Researcher: The antibody Fv covers a stretch of strands and loops, plus neighbouring helices, on a bacterial helix-turn-helix domain-containing protein.

The target is MDYMTLKEAAEKWGVTPRRVNYYCAGGRIPGAVKMAGVWLLPKTAEKPLDGRTKHGKEQKNAKDTLCRR

The starting Fv is VH: EVQLVESGGDLVKPGGSLKLSCAASGFTVSDYPMSWVRQTPDKRLEWVATINHELDLKYYPDTVKGRFTISRDNAKNTLYLQMSSLKSEDTAMYYCTRYEFLGGGIPLGMGYWGQGTSVTVSS VL: NIMMTQSPSSLAVSAGEKVTMNCKSSQSLYLKNLKINTLAWYQQKPGQSPKLLIYWGSNRYSGVPDRFTGSGSGTDFTLTISSVQTEDLAVYYCHQEHSDSPPTFGGGTKLEIK

Predicted complex (target, then binder):
């Protein structure tokens, strides 16, 4: 199987399952699909970037956009 | 042996409320995705709610969103469907279902169904 | 929503005959990365609840006799009963669980035994 469960991703990335769900629901995991209310993520998926990077900031609320440095 | 037993179906007037129960045995309700599926008098089947086993994430079709709430009580090993603002088109037999997994966590389909509980919404 | 269209709406056959019924979806149910079709078949005998027969388009669920065969891919799916038994009197429903849409059922095919 080329997919992992929400709990497996949480273990792999060292985050809570709720955090992984947040990523999936926000569209931040390319190739993630939901079947029968269950998220399935590609096993090759990487943890989304930290909110302090340029790309990570773009996924926060609009008010959190930082000025360019 | 897995069993699902629904109850709480009744005759209610439009605008009314009703809470359906599904007593589960032979498994723990928090370990599986579970759904409510209804069968209308013309024998069509319609999905009405799913609760995710991992985080209690809840999903509904637009036809019932805001009016129905799926929930579970792990201590009683019971699934619920709270229905409000009932309409005549909600008249149906309501089934409680449990999904099956093959190894690796990918759902197969609804492998277990209760006997159903009948809801009639009529003035 | 993904529309599921079943045909025929009903049919009657003699015991021992081969039966084929069809299910068509309004969009593809094939998940390339999982290599599965998100399509299941359910059987509902008179007075009973539905029972899962086939999952992922072509896999028989536990306890399902091998006379039941699911086939097809993408948008076109077929349930075949190679030699119909009297206990196969039922309505058969196809059902999709594709990621892009709420789960939906076909309208059913009623099988009667002469």

Modeller: These structures and outcomes are all predictions, with no measurements behind them. Numbering is sequential along each chain. Binder residues are marked heavy-chain or light-chain; the others are the target's.

Researcher: Take heavy-chain p.Thr50His/p.Tyr59Glu/p.Gly105Leu with light-chain p.Asn33Trp. The old tyrosine rests against Lys34 and Gly37, while threonine grazes Ala36 and Gly37, glycine Val38 and Leu40, and asparagine Tyr3. Does the complex tighten or loosen?

Modeller: Neither; modelled binding is about the same, so the start remains the running best. Histidine hydrogen-bonds to Ala36's backbone, glutamate salt-bridges Lys34, leucine meets Met1, Tyr3 and Leu40, and tryptophan reaches Tyr3 and Gly31. Gains and costs may cancel.

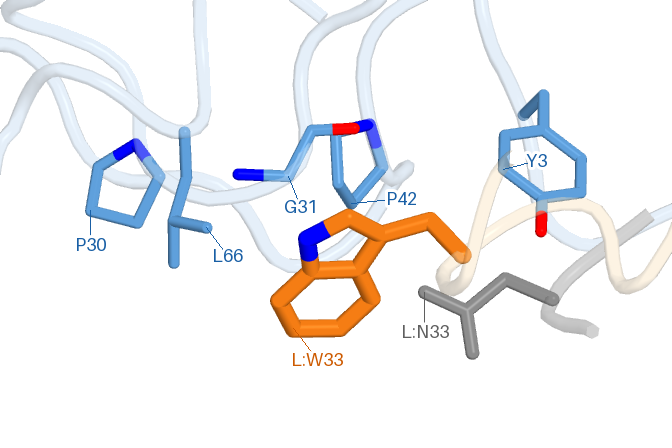
Light-chain p.Asn33Trp near Tyr3 and Gly31, with the old side chain gray, the new orange and target residues blue. The close-ups each come from a single predicted structure, whose polar contacts are dashed; only those that persist from model to model count as bonds in the text.

Researcher: True or false: light-chain p.Asn33Leu, replacing that asparagine beside Tyr3, costs binding.

Modeller: False; predicted binding improves, making this the running best. Leucine nestles against Tyr3, Leu40, Leu41 and Pro42, probably burying this nonpolar patch better than polar asparagine can.

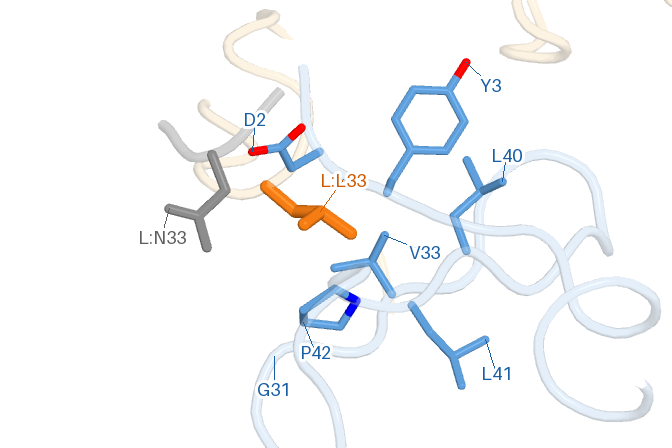
Light-chain p.Asn33Leu with Tyr3, Leu40, Leu41 and Pro42.

Researcher: Light-chain Leu31 now touches Val33. Briefly, how does p.Leu31Asn change binding?

Modeller: It leaves predicted binding as is, and is set aside. Asparagine also touches Val33, suggesting this contact doesn't require leucine.

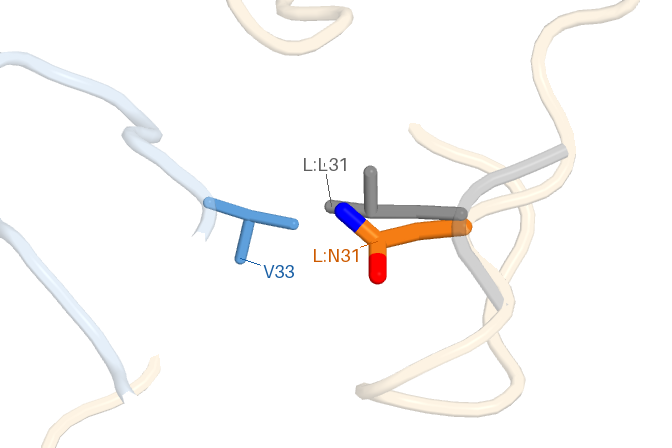
Light-chain p.Leu31Asn beside Val33.

Researcher: What happens with heavy-chain p.Leu57Asn and light-chain p.Leu31Tyr, whose leucines contact Asn21 and Val33 respectively?

Modeller: Computed binding is roughly unchanged, so neither stays. Asparagine hydrogen-bonds to Asn21; tyrosine keeps Val33 and bonds to Lys34's backbone. These bonds may merely replace ones to water.

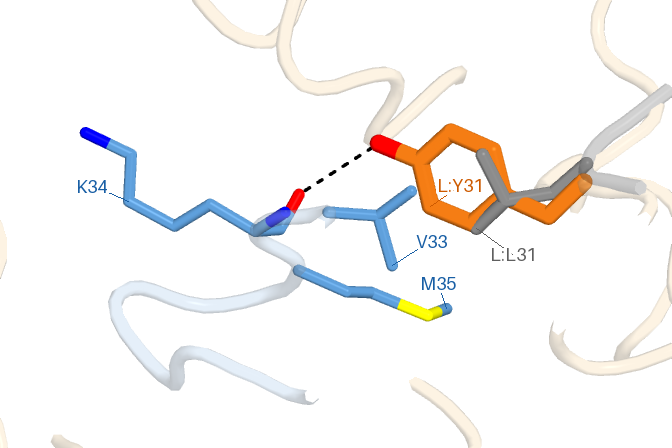
Light-chain p.Leu31Tyr with Val33, Lys34 and Met35.

Researcher: Heavy-chain Tyr59 lies against Lys34 and Gly37, light-chain Leu34 against Tyr3 and Leu40. Up, down or flat after heavy-chain p.Tyr59Thr with light-chain p.Leu34Tyr?

Modeller: Down, in the prediction; the running best stands. Threonine only skims Lys34. The new tyrosine adds backbone bonds with Gly31 and Leu40, but light-chain Leu33 loses Tyr3 and Leu40. Lost packing at either site could be responsible.

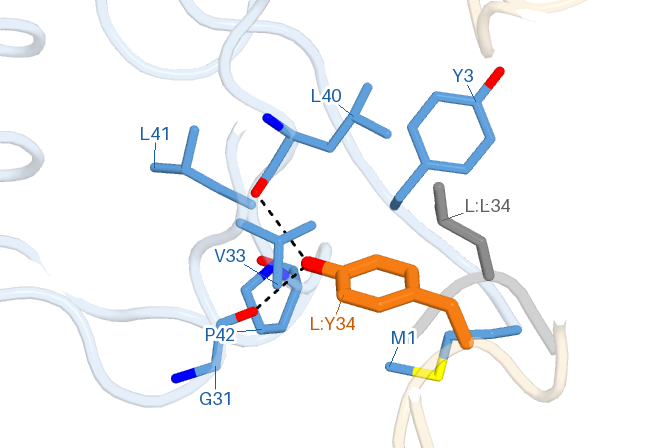
Light-chain p.Leu34Tyr with Tyr3, Gly31 and Leu40.

Researcher: Light-chain Thr38 sits against Met35. Is the p.Thr38Asn design predicted to bind more strongly?

Modeller: No, it appears comparable and isn't kept. Light-chain packing around Met35 thins, while heavy-chain contacts with Val38 and Leu40 appear, perhaps compensating.

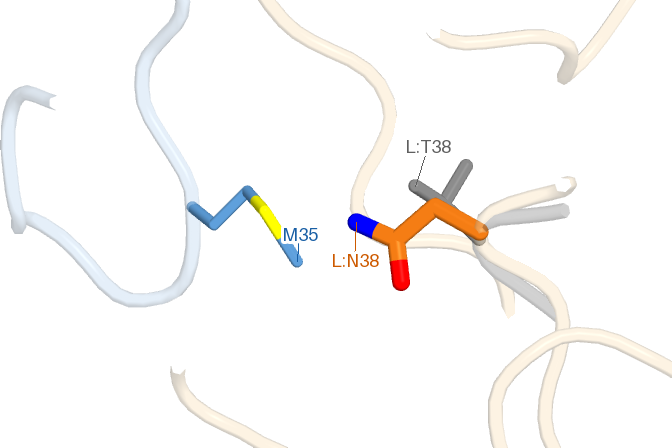
Light-chain p.Thr38Asn beside Met35.

Researcher: Consider heavy-chain p.Tyr59Gln/p.Tyr99Thr/p.Pro107Ala with light-chain p.Glu97Pro. The first tyrosine contacts Lys34 and Gly37, the second Ala36. Proline covers Met35, Ala36 and Val38; glutamate touches Met35 and bonds to Ala36's backbone. Tighter or looser?

Modeller: The modelled complex is far looser, and the design is dropped. Glutamine and threonine hardly reach the target, and alanine retains only Met35, though the new proline keeps a backbone bond with Ala36. Smaller side chains probably leave this loop poorly enclosed, but no single substitution can be blamed.

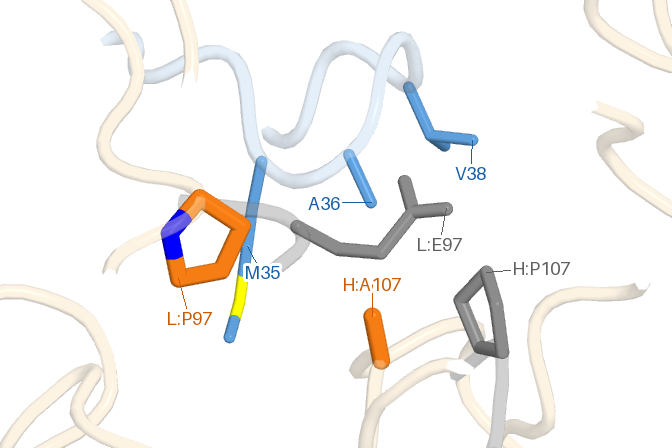
Light-chain p.Glu97Pro and heavy-chain p.Pro107Ala with Met35, Ala36 and Val38.

Researcher: True or false: light-chain p.Leu34Ser, replacing the leucine on Tyr3 and Leu40, costs binding.

Modeller: True, predicted binding falls, so leucine stays. Serine merely brushes Tyr3, and neighbouring light-chain Leu33 loses Leu40. A small polar group likely covers this hydrophobic surface poorly.

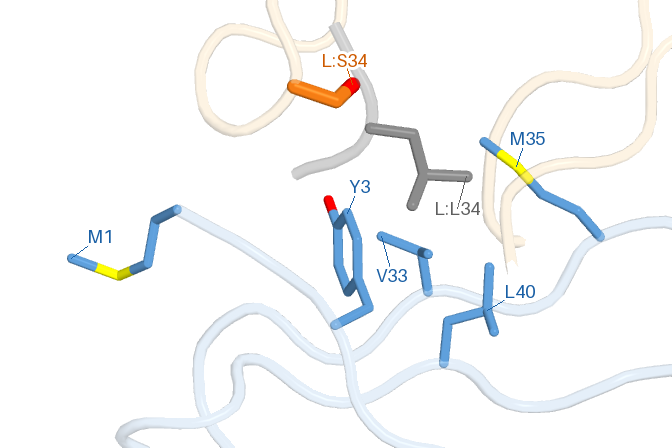
Light-chain p.Leu34Ser with Tyr3, Val33 and Leu40.

Researcher: Heavy-chain Gly105 grazes Tyr3 and Leu40, and heavy-chain Ile106 leans on Tyr3. How does p.Gly105Ser/p.Ile106Val change binding?

Modeller: It boosts predicted binding and becomes the running best. Valine keeps Tyr3, serine lightly touches Tyr3, Thr5, Val38 and Leu40, and heavy-chain Pro33 regains Val38. The loop may fit better, but the contacts don't clearly explain the gain.

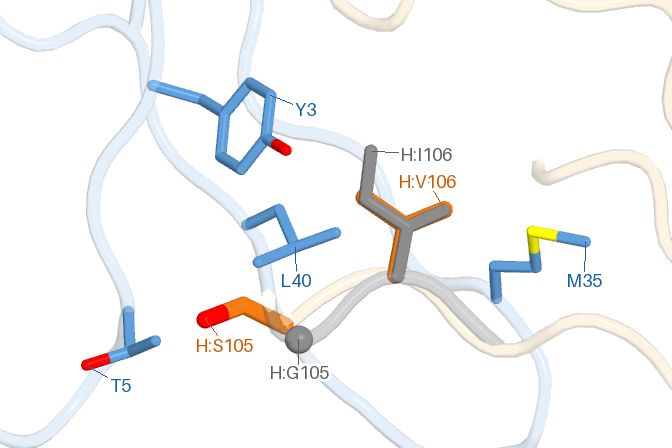
Heavy-chain p.Gly105Ser/p.Ile106Val with Tyr3, Thr5 and Leu40.

Researcher: Light-chain Glu97 touches Met35 and hydrogen-bonds to Ala36's backbone. What happens with p.Glu97Asp?

Modeller: Nothing much, by the prediction; glutamate stays. Aspartate makes both contacts, so the shorter reach seems sufficient.

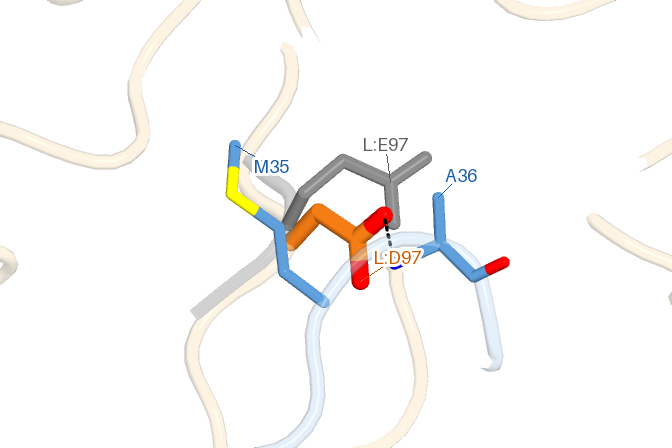
Light-chain p.Glu97Asp with Met35 and Ala36.

Researcher: Light-chain Leu33 contacts Tyr3, Leu40, Leu41 and Pro42. Up, down or flat after p.Leu33Lys?

Modeller: Sharply down in the model, so leucine is retained. Lysine lies against Gly31 and Val33 instead, with a backbone bond to Tyr3, and light-chain Glu97 loses its Ala36 bond. The nonpolar patch probably cannot accommodate the charge.

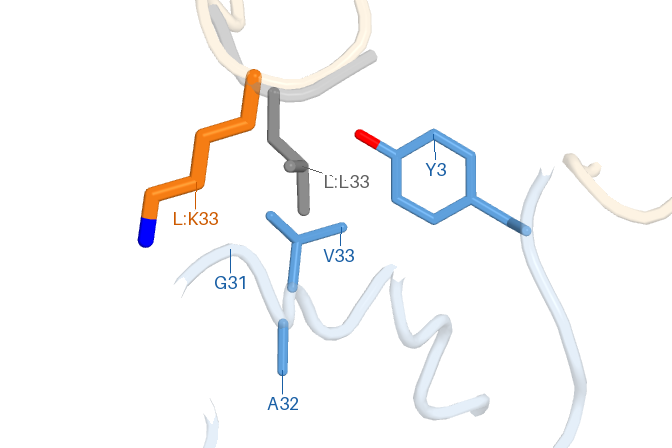
Light-chain p.Leu33Lys near Tyr3, Gly31 and Val33, with the old binder laid onto the new pose.

Researcher: In heavy-chain p.Pro33Leu/p.Leu57Met/p.Tyr59Trp/p.Tyr99Leu, the outgoing residues touch Val38, Asn21, Lys34 with Gly37, and Ala36, respectively. Is stronger binding predicted?

Modeller: No, it appears weaker, and the running best holds. The first leucine and the methionine make only faint contact, tryptophan keeps just Gly37, and the second leucine keeps Ala36. Light-chain Glu97 loses Met35 and its Ala36 bond. Together, the substitutions may disturb the fit around that loop.

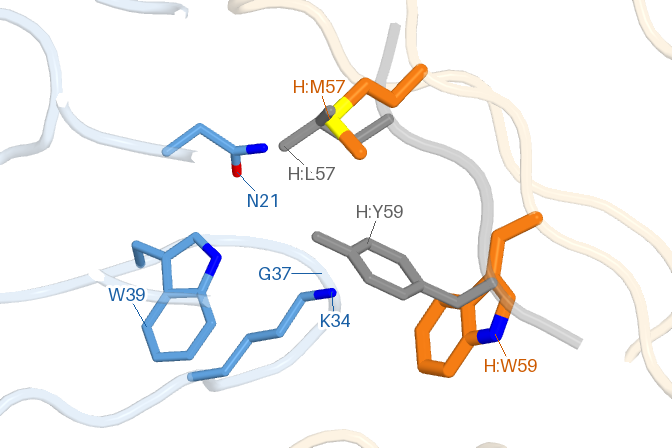
Heavy-chain p.Leu57Met/p.Tyr59Trp with Asn21, Lys34 and Gly37.

Researcher: Heavy-chain Ser105 skims Tyr3, Thr5, Val38 and Leu40. Does p.Ser105Arg tighten or loosen the complex?

Modeller: Neither, in the model, so it isn't adopted here. Arginine lies along Tyr3 and Thr5 and salt-bridges Glu8. Immobilising and desolvating a long charged side chain may offset those gains.

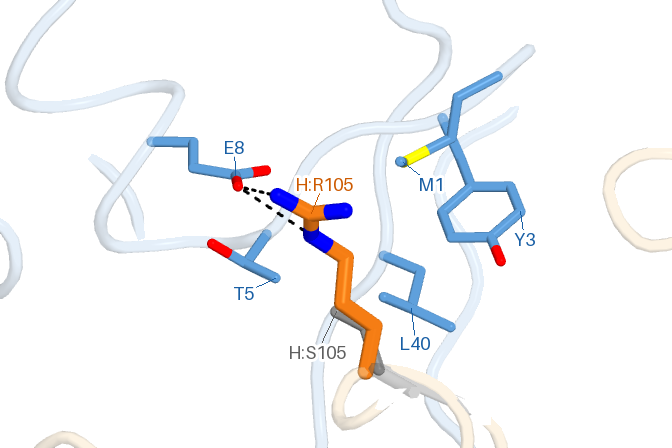
Heavy-chain p.Ser105Arg with Tyr3, Thr5 and Glu8.

Researcher: Take heavy-chain p.Leu57Glu/p.Tyr99His/p.Ser105Arg with light-chain p.Leu31Asn. The heavy-chain leucine touches Asn21, tyrosine Ala36 and the light-chain leucine Val33, while serine has those same glancing contacts. True or false: this costs binding.

Modeller: False; it gains predicted binding and becomes the running best. Glutamate keeps Asn21 and salt-bridges Arg18, while arginine pairs with Glu8 and touches Met1 and Tyr3. Histidine keeps Ala36, and asparagine Val33. The Arg18 pairing is a plausible contributor, since the arginine and asparagine were each neutral alone, but no design isolates it.

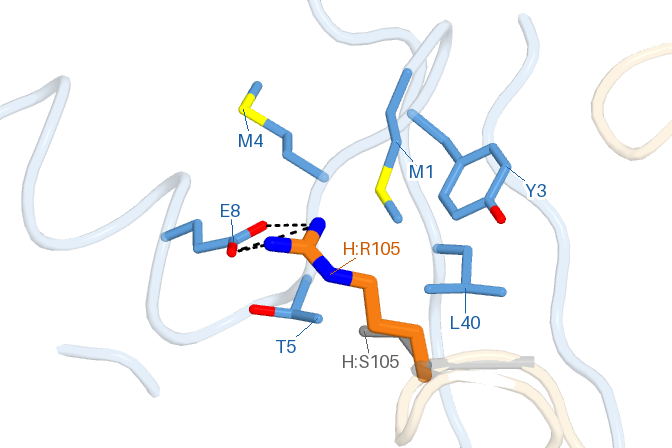
Heavy-chain p.Ser105Arg with Met1, Tyr3 and Glu8.

Researcher: How does heavy-chain p.Tyr32Asn with light-chain p.Glu97Asp change binding? The tyrosine has no lasting target contact; the glutamate holds Met35 and Ala36.

Modeller: Expected binding stays about level, and neither is kept. Asparagine also makes no stable contact, and aspartate preserves Met35 and the Ala36 bond, which probably explains the tie.

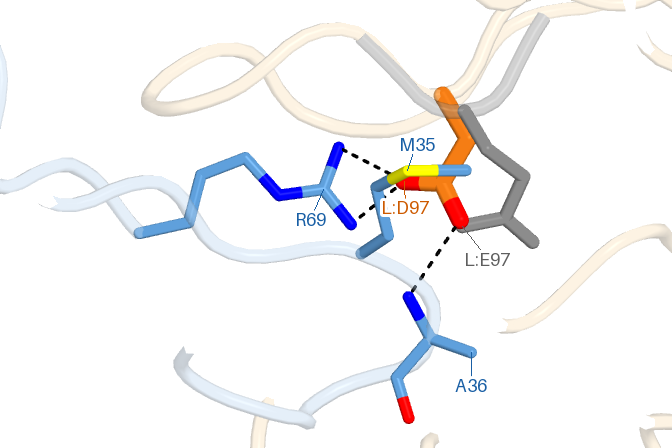
Light-chain p.Glu97Asp near Met35, Ala36 and Arg69.

Researcher: What happens with heavy-chain p.Pro33Trp/p.Thr50Met/p.Glu57His and light-chain p.Leu33Met? Proline touches Val38, threonine grazes Ala36 and Gly37, glutamate engages Arg18 and Asn21, and leucine covers Tyr3, Val33 and Leu40 through Pro42.

Modeller: Predicted binding gets much weaker, so the design is discarded. Its placement is too uncertain to read contacts from. Crowding or removal of the Arg18 salt bridge could contribute, but that is conjecture.

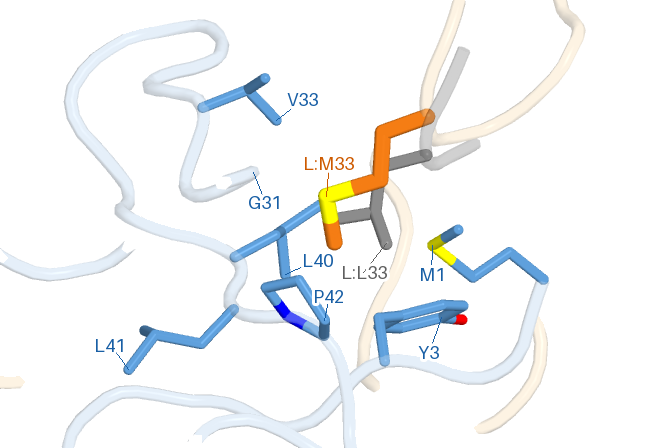
Light-chain p.Leu33Met with Tyr3, Val33, Leu40 and Pro42.

Researcher: Which design is best overall?

Modeller: The one carrying heavy-chain p.Leu57Glu/p.Tyr99His/p.Gly105Arg/p.Ile106Val and light-chain p.Leu31Asn/p.Asn33Leu relative to the start. It is predicted to bind far better, with a confidently modelled interface.

Its sequence is VH: EVQLVESGGDLVKPGGSLKLSCAASGFTVSDYPMSWVRQTPDKRLEWVATINHELDEKYYPDTVKGRFTISRDNAKNTLYLQMSSLKSEDTAMYYCTRHEFLGGRVPLGMGYWGQGTSVTVSS VL: NIMMTQSPSSLAVSAGEKVTMNCKSSQSLYNKLLKINTLAWYQQKPGQSPKLLIYWGSNRYSGVPDRFTGSGSGTDFTLTISSVQTEDLAVYYCHQEHSDSPPTFGGGTKLEIK

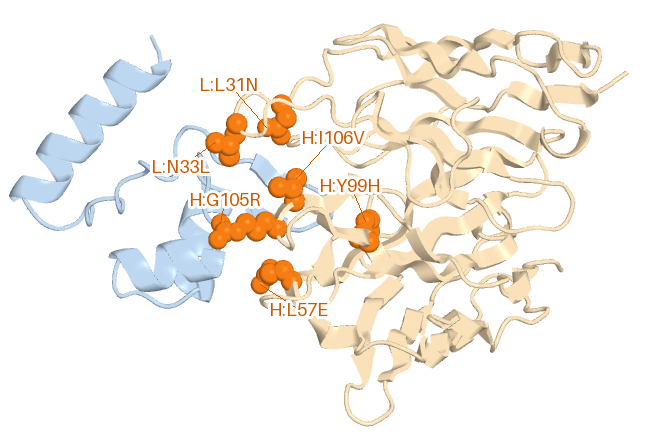
The whole final complex, with the target pale blue, the binder pale orange and side chains that differ from the start as orange spheres.

Researcher: What does this target want from a binder?

Modeller: The predictions most clearly favor leucines at light-chain 33 and 34, covering the nonpolar patch around Tyr3 and Leu40, which heavy-chain Val106 also touches. They favor a snug enclosure of Lys34 through Val38, using heavy-chain Tyr59 and Pro107, with glutamate or aspartate at light-chain 97 bonding to Ala36's backbone. At the helices, heavy-chain Glu57 and Arg105 complement Arg18 and Glu8, though their benefit appears only within a combined design. Light-chain 31 tolerates variety.

They disfavor lysine at light-chain 33, serine at light-chain 34, and resizing several side chains around the Ala36 loop at once. An extra hydrogen bond or salt bridge does not by itself ensure better predicted binding.